Substitutions in a minibinder against peptidoglycan-associated protein

The target was bacterial peptidoglycan-associated protein: MEPQPTATPEQPAAPAAKVETYQAPQPEAPVQPTVKPVEAPVTMVKKVQLEDVFFAFDVYALTPAARDILSADADVLSQNTGVRILIEGHCDERGTREYNLGLGERRANSTKNYLVSLGVDASRIQTISYGEDRPFALGHNESAWSKNRRAHIIVH

The starting design was a 92-residue minibinder: NEEEEEELAKDNPELKPLFKEKRKVEKQIKAKKEEMKPIFRRIQELENAEDGDEEELARAKKQFAKAKKEDKALYNQLGRTDEQIEEVAAKM

In silico complex, binder last:
């Protein structure tokens, strides 16, 4: 049994088979999250905000729902070429802090790699992992845990 | 938190054994996380080593995966205990 977070085998986002040996640095203060899809014919994007994408327990594979969200995000980013993003990887509380720092990094990287595969320039995307350290929801239940297993996308 | 739990138990003695079980499970979770930390660090060391022992790496990965399953089970137990506490509290 591998101790690493697992993804659906051979994901298109190219997740590594194992935790890539991360001693991820402690996350610095996050930038503010913002998401706003841009739709034609509306050319004005008020406050560009991109939605979170979520993950199943102990994996960094992108779900079909996450890929749909990121496809829309890639369109927004292509229409707003001056925009940069920070992808924060997050985990629920289960596991150790060091394990979850690595899992968060893989989640952020899976998200970035998918956007790059859709044509977003890698130089526009930074990643950071907060692991379990910045929970969005509190509680020892799936309702809270599912909200914490996320990549949070912040627009600059 | 423990102070809020003690106040509720004064008015609702049936909560006392549930809070006791919650604290026991929380202690078990802490102990499991302390067990997992050195195992994970050992895995990282072996994966980074140019001449790493692949058999020791496999053993460490199995050990970590087993401990991770146990950590998951403890959190499920904690969640069930929390649900019981909330059910009793909701009847107040």
């Amino acid at each position: 049994m591998e101790p690493q977070p697992t993804a659906t085998p051979e994901q298109p986002a190219a997740p590594a088979a194992k935790v890539e040996t991360y001693q991820a640095p402690q996350p610095e203060a996050p930038v503010q999250p913002t998401v706003k899809p841009v739709e034609a014919p509306v050319t004005m994007v008020k406050k560009v905000q991109l939605e979170d994408v979520f993950f199943a327990f102990d994996v960094y594979a992108l779900t079909p729902a996450a890929r749909d969200i990121l496809s829309a995000d890639a369109d927004v980013l292509s229409q707003n070429t001056g925009v940069r993003i920070l992808i924060e990887g997050h985990c629920d509380e289960r596991g150790t802090r060091e394990y979850n720092l690595g899992l968060g990094e893989r989640r952020a990287n899976s998200t970035k790699n998918y956007l790059v595969s859709l044509g977003v320039d890698a130089s526009r995307i930074q990643t950071i992992s907060y692991g379990e350290d910045r929970p969005f929801a509190l509680g020892h239940n799936e309702s809270a845990w599912s909200k914490n297993r996320r990549a949070h996308i912040i627009v600059h | 938190n423990e102070e809020e739990e003690e106040e509720l138990a004064k008015d609702n003695p049936e909560l006392k054994p549930l809070f006791k079980e919650k604290r026991k499970v929380e202690k078990q979770i802490k102990a499991k996380k302390e067990e997992m930390k050195p195992i994970f660090r050992r895995i990282q060391e072996l994966e980074n080593a140019e001449d790493g022992d692949e058999e020791e790496l496999a053993r460490a990965k199995k050990q970590f995966a087993k401990a991770k399953k146990e950590d998951k089970a403890l959190y499920n137990q904690l969640g069930r205990t929390d649900e019981q506490i909330e059910e009793v509290a909701a009847k107040m």

Every structure, and the effect of every substitution, was predicted by computer rather than measured.

1. The first mutant carried Pro17→Ala in the binder's second helix, where the proline had no lasting contact with the target. The substitution was computed to be unfavorable, so the starting design remained the current lead. Alanine made no lasting contact either, and the contacts did not explain the loss.

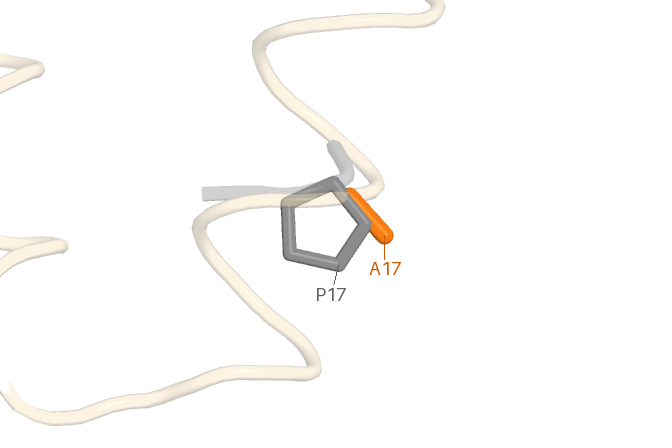
Binder Pro17→Ala, with the old side chain gray and the new one orange; target residues, blue in the close-ups, are too distant to appear here. Dashes in these pictures mark polar contacts in a single prediction; the text goes by what most predictions agree on, which may be fewer bonds.

2. Next came Gln44→His with Tyr75→Met. Gln44 had no regular partner, while Tyr75, in the third helix, lay against target Glu93, Arg94 and Trp145. The pair was computed to be strongly unfavorable. The binder could no longer be placed reliably. Losing the aromatic ring beside the target's tryptophan was a plausible cause, though the two substitutions were not separated.

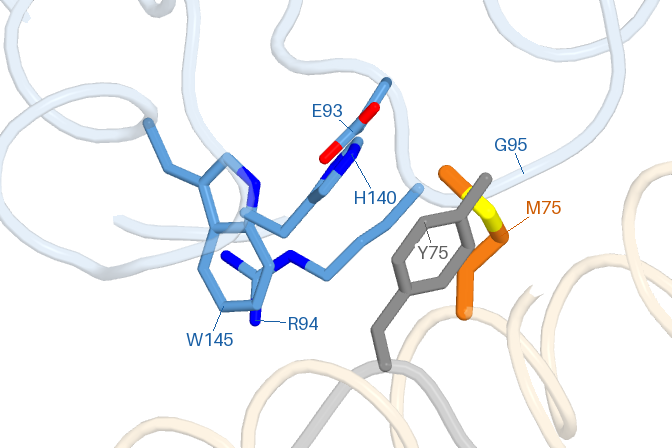
Binder Tyr75→Met with target Glu93, Arg94, His140 and Trp145.

3. This mutant combined Phe40→Val and Lys68→Ile. Phe40, in the second helix, rested on target Glu98 and Tyr99. Lys68, in the third, formed a salt bridge with target Asp58 and a hydrogen bond to Tyr99. The computed effect was highly unfavorable, and no dependable arrangement of the complex emerged. Both original side chains met target Tyr99, so changing them together may have stripped away much of its packing.

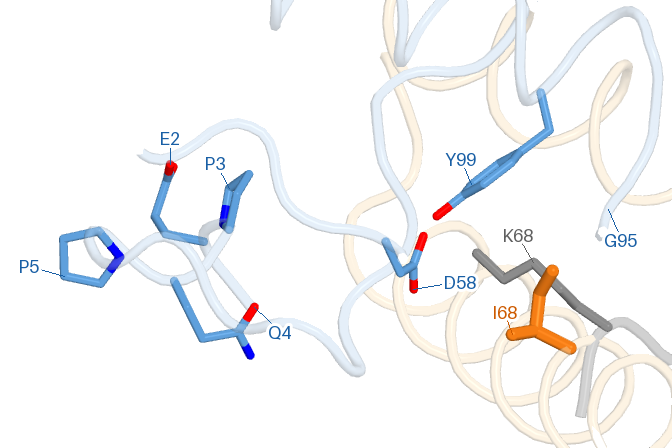
Binder Lys68→Ile near target Asp58, Gly95, Tyr99 and Glu2 through Pro5.

4. Lys68→Asn changed only the lysine that bridged target Asp58 and Tyr99. It was computed to be very unfavorable. The binder moved, and asparagine merely grazed target Asp58, Gly95 and Tyr99. A short, neutral side chain probably could replace neither the lysine's charge pairing nor the packing of its long carbon chain.

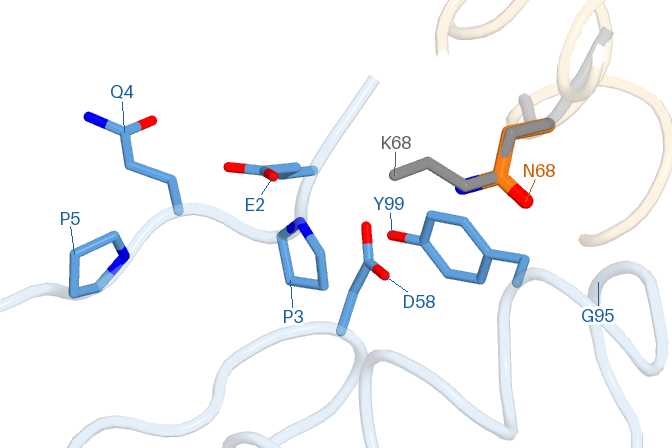
Binder Lys68→Asn near target Asp58, Gly95, Tyr99 and Glu2 through Pro5.

5. Asp82→Ser altered a third-helix residue that only brushed target His140. The computed result was unfavorable by a wide margin, and the binder's position became uncertain. So faint a contact did not account for so large a loss.

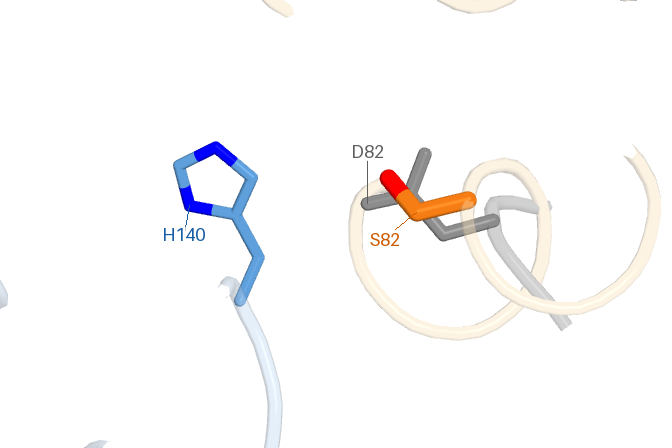
Binder Asp82→Ser beside target His140.

6. Lys68→Phe put an aromatic ring in place of the lysine bonded to target Asp58 and Tyr99. This was computed to be favorable, and the mutant became the current lead. The binder resettled, with Phe68 against target Phe57, Asp58, Arg94, Gly95 and Tyr99, while binder Met36 gained contact with target Gly95. A broad, nonpolar ring apparently fitted among the target's aromatic side chains and neighboring loops well enough to outweigh the lost salt bridge and hydrogen bond. Such polar bonds often contribute less than they seem to, because their partners must first shed water.

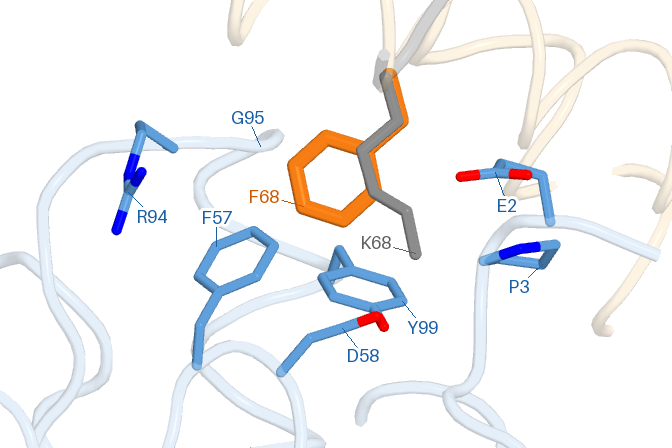
Binder Lys68→Phe among target Phe57, Asp58, Arg94, Gly95 and Tyr99.

7. With Phe68 in place, the next mutant added Gln44→Met and Lys72→Phe. Gln44 had no consistent contact, and Lys72 leaned on target Phe57. Together they were computed to be strongly unfavorable. The binder shifted: Met44 found no stable partner, Phe72 met target Arg94 instead of Phe57, and binder Phe68 lost its own contact with that arginine. The new ring may have competed with Phe68, although an effect of the methionine could not be excluded.

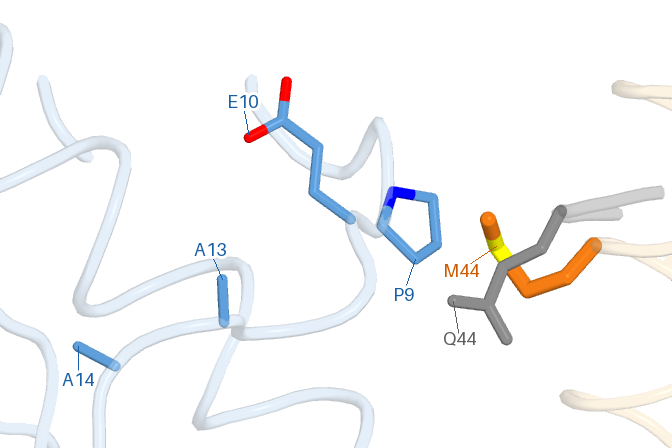
Binder Gln44→Met with target Pro9, Glu10, Ala13 and Ala14.

8. Phe40→Tyr and Phe68→Arg changed the ring on target Glu98 and Tyr99 along with the ring spanning target Phe57, Tyr99 and the nearby loop residues. The computed outcome was very unfavorable. Tyr40 kept the old partners and reached target Pro3, and binder Phe64 picked up target Glu2. Arg68 formed a salt bridge with target Asp58, hydrogen-bonded to the backbone of Arg94 and touched Tyr99, but no longer lay against Phe57 or Gly95. The polar bonds perhaps failed to repay the lost packing, though this mutant alone could not assign the blame.

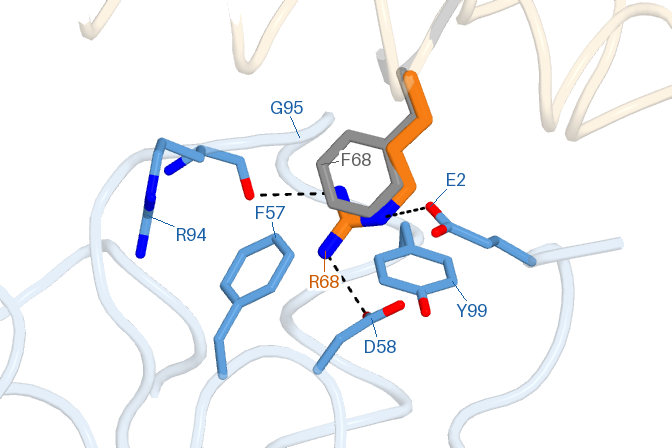
Binder Phe68→Arg with target Glu2, Phe57, Asp58, Arg94, Gly95 and Tyr99.

9. Phe68→Leu came with Tyr75→His, replacing the ring by target Phe57 and Tyr99 and the ring on target Glu93, Arg94 and Trp145. This combination was computed to be highly unfavorable. Leu68 retained only target Phe57 and Tyr99, while His75 kept the tyrosine's partners. Binder Phe40 and Ile43 also met target Met1. Both replacements were smaller, and either may have filled its site less completely.

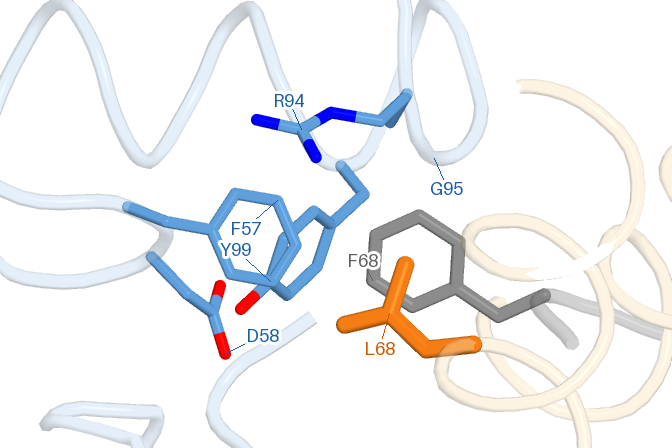
Binder Phe68→Leu among target Phe57, Asp58, Arg94, Gly95 and Tyr99.

10. Phe68→Arg was then made alone, removing the ring that touched target Phe57, Asp58, Arg94, Gly95 and Tyr99. Its computed effect was strongly unfavorable, and the prediction gave no trustworthy placement. Arginine was thus damaging without any change at binder position 40, suggesting that this site valued a nonpolar ring above a charged partner for target Asp58.

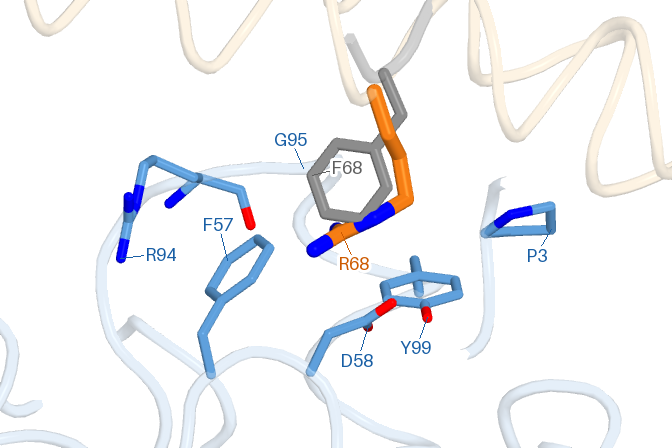
Binder Phe68→Arg, overlaid on the earlier design's pose, with target Phe57, Asp58, Arg94, Gly95 and Tyr99.

11. Lys37→Ser and Phe40→Ala shortened two second-helix side chains. Lys37 had skimmed target Thr96 and Glu98, and Phe40 had covered Glu98 and Tyr99. The mutant was computed to be unfavorable. Ser37 made a hydrogen bond to target Glu98, but Ala40 scarcely reached Thr96 and Glu98 and lost Tyr99. The new bond probably did not compensate for the missing ring, although neither substitution was tested alone.

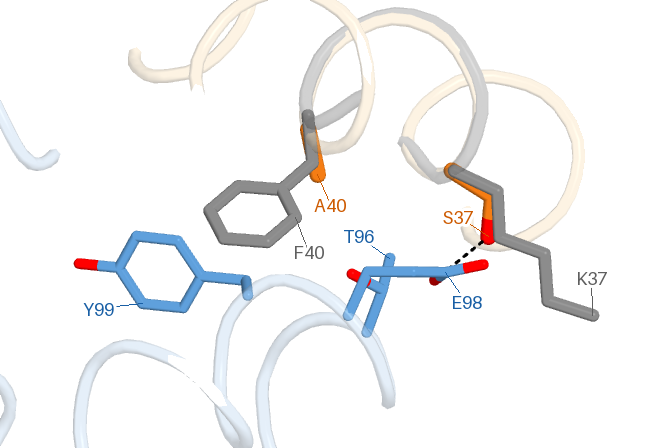
Binder Lys37→Ser and Phe40→Ala, with the old binder overlaid on the new pose, beside target Thr96, Glu98 and Tyr99.

12. Phe64→Trp and Leu78→Ser both lay in the third helix, where Phe64 touched target Tyr99 and Leu78 touched target His140. They were computed to be unfavorable by a large margin. In the repositioned complex, Trp64 met target Thr96 and Tyr99, Ser78 stayed against His140, and binder Tyr75 also reached that histidine. Extra contacts evidently did not ensure a better fit. The bulkier ring, the loss of leucine's nonpolar surface, or both may have been responsible.

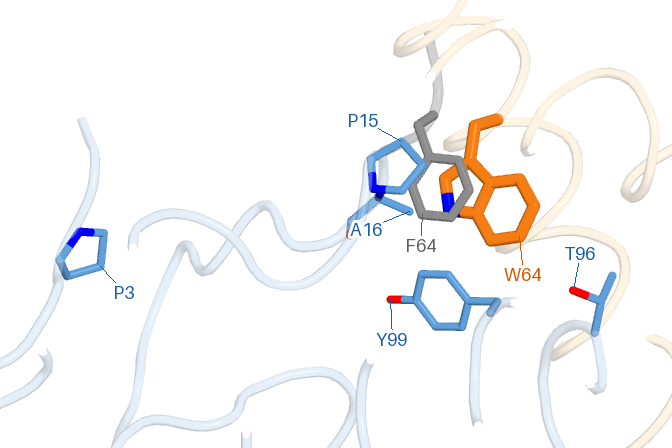
Binder Phe64→Trp with target Pro3, Pro15, Ala16, Thr96 and Tyr99.

13. Glu6→Ala was paired with Phe40→Tyr. Glu6, in the first helix, had no persistent target contact, while Phe40 sat on target Glu98 and Tyr99. The computed effect was favorable, and both substitutions joined Phe68 in the current lead. The binder adjusted its position, with Tyr40 keeping the same partners and Ala6 still unengaged. Tyrosine preserved the ring and added a hydroxyl that may have suited this partly polar surface, while alanine generally supports helices. Neither could be credited separately.

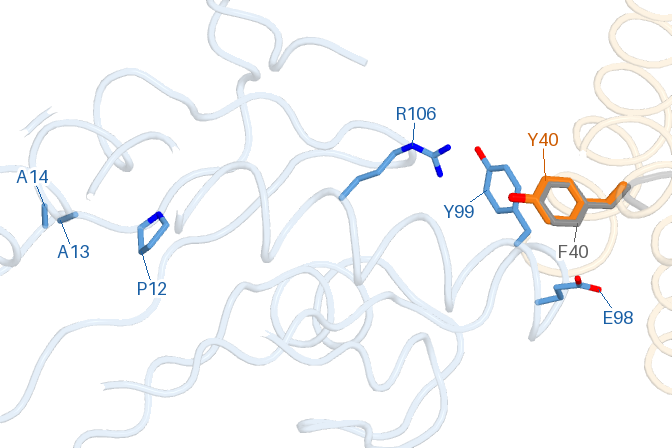
Binder Phe40→Tyr with target Glu98, Tyr99, Arg106 and Pro12 through Ala14.

14. Phe64→Ala removed one of the rings resting against target Tyr99. It was computed to be highly unfavorable, and the binder had no well-defined position on the target. Alanine's methyl group presumably left a gap that binder Tyr40 and Phe68 could not cover.

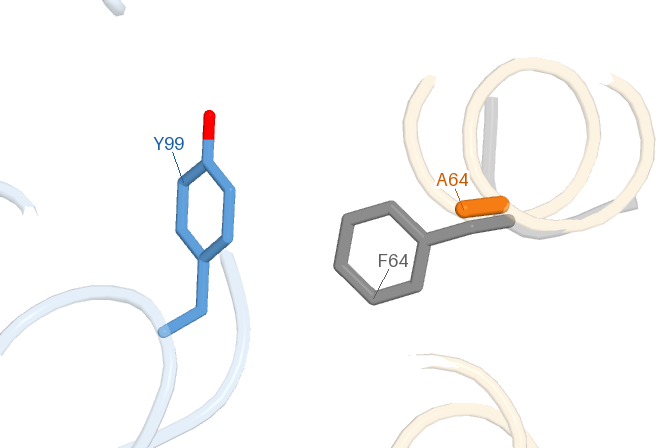
Binder Phe64→Ala, overlaid on the earlier design's pose, beside target Tyr99.

15. Phe68→Leu, now on its own, replaced the ring contacting target Phe57, Asp58, Arg94, Gly95 and Tyr99. The computed result was unfavorable. The binder moved, and leucine again held only target Phe57 and Tyr99. Nonpolar character seemed sufficient to reach these aromatic residues, but covering the rest of the site probably took the larger, flatter ring.

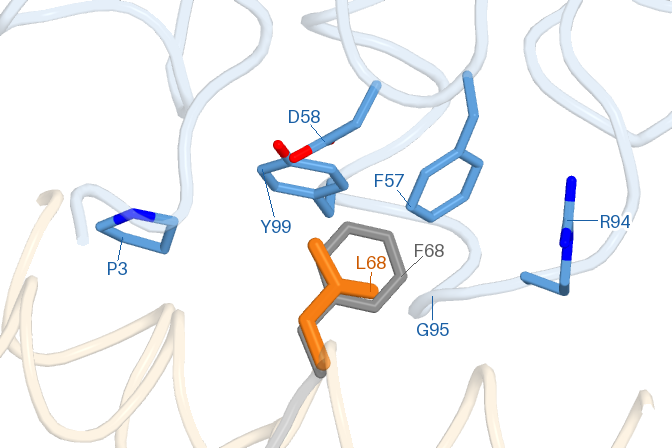
Binder Phe68→Leu, with the old binder overlaid on the new pose, among target Phe57, Asp58, Arg94, Gly95 and Tyr99.

16. Tyr75→Trp enlarged the side chain lying against target Glu93, Arg94 and Trp145. This was computed to be strongly unfavorable. Tryptophan kept those partners and added target His140, but the binder shifted. The larger ring may have been accommodated at the expense of the overall fit.

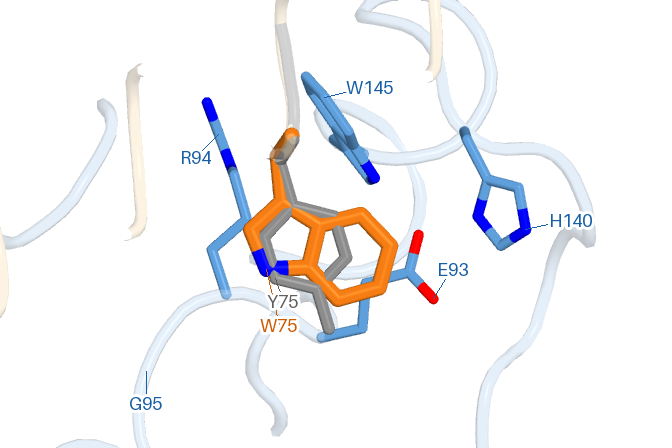
Binder Tyr75→Trp, with the old binder overlaid on the new pose, beside target Glu93, Arg94, His140 and Trp145.

17. Gln44→Val changed a second-helix residue with no lasting target partner. It was computed to be roughly neutral and was not carried forward. Although the binder moved, valine likewise made no sustained contact, which probably explained the indifference.

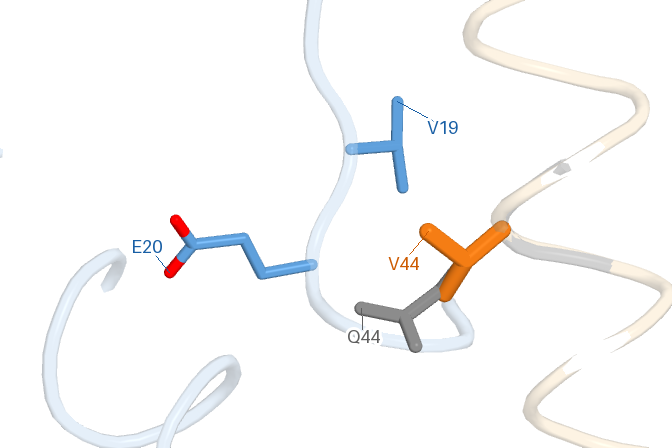
Binder Gln44→Val, with the old binder overlaid on the new pose, near target Val19 and Glu20.

The best design overall was mutant 13, carrying Glu6→Ala, Phe40→Tyr and Lys68→Phe. It was computed to be far more favorable than the starting design, and its interface was predicted with confidence.

Its sequence was: NEEEEAELAKDNPELKPLFKEKRKVEKQIKAKKEEMKPIYRRIQELENAEDGDEEELARAKKQFAKAFKEDKALYNQLGRTDEQIEEVAAKM

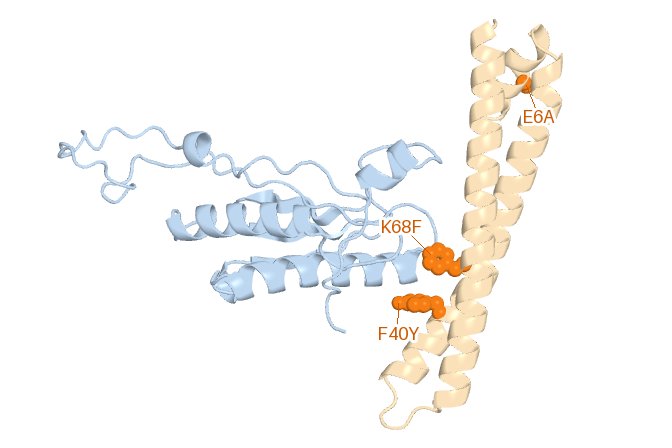
The whole final complex, with the target pale blue, the binder pale orange and the side chains that differ from the start as orange spheres.

On this target, the predictions favored a binder that gathered aromatic rings around target Tyr99, using binder Tyr40, Phe64 and Phe68. The evidence was clearest at position 68, where phenylalanine also covered target Phe57, Asp58, Arg94 and Gly95 and was preferred to lysine, arginine and leucine. Position 64 favored phenylalanine over alanine. Position 40 appeared to suit a ring, though it was only ever changed alongside another residue.

Beyond that cluster, the predictions favored tyrosine at binder position 75, against target Glu93, Arg94 and Trp145. The best design also kept nonpolar Met36 on target Gly95 and Thr96, Leu78 on target His140, and the long chain of Lys72 on target Phe57. Its hydrogen bonds went to the target's backbone, from binder Lys33 to Glu93 and Gly95 and from binder Asp71 to Gly95. Positions 33, 36 and 71 were never varied, so their preferences remained untested.

The predictions argued against shrinking the interface rings, enlarging Tyr75 to tryptophan, or trading the packing of Phe68 for a salt bridge. Tryptophan at 64 and phenylalanine at 72 also fared poorly, though only in paired substitutions. Even binder Pro17 and Asp82, with little or no target contact, were predicted to be better kept than replaced by alanine and serine, respectively.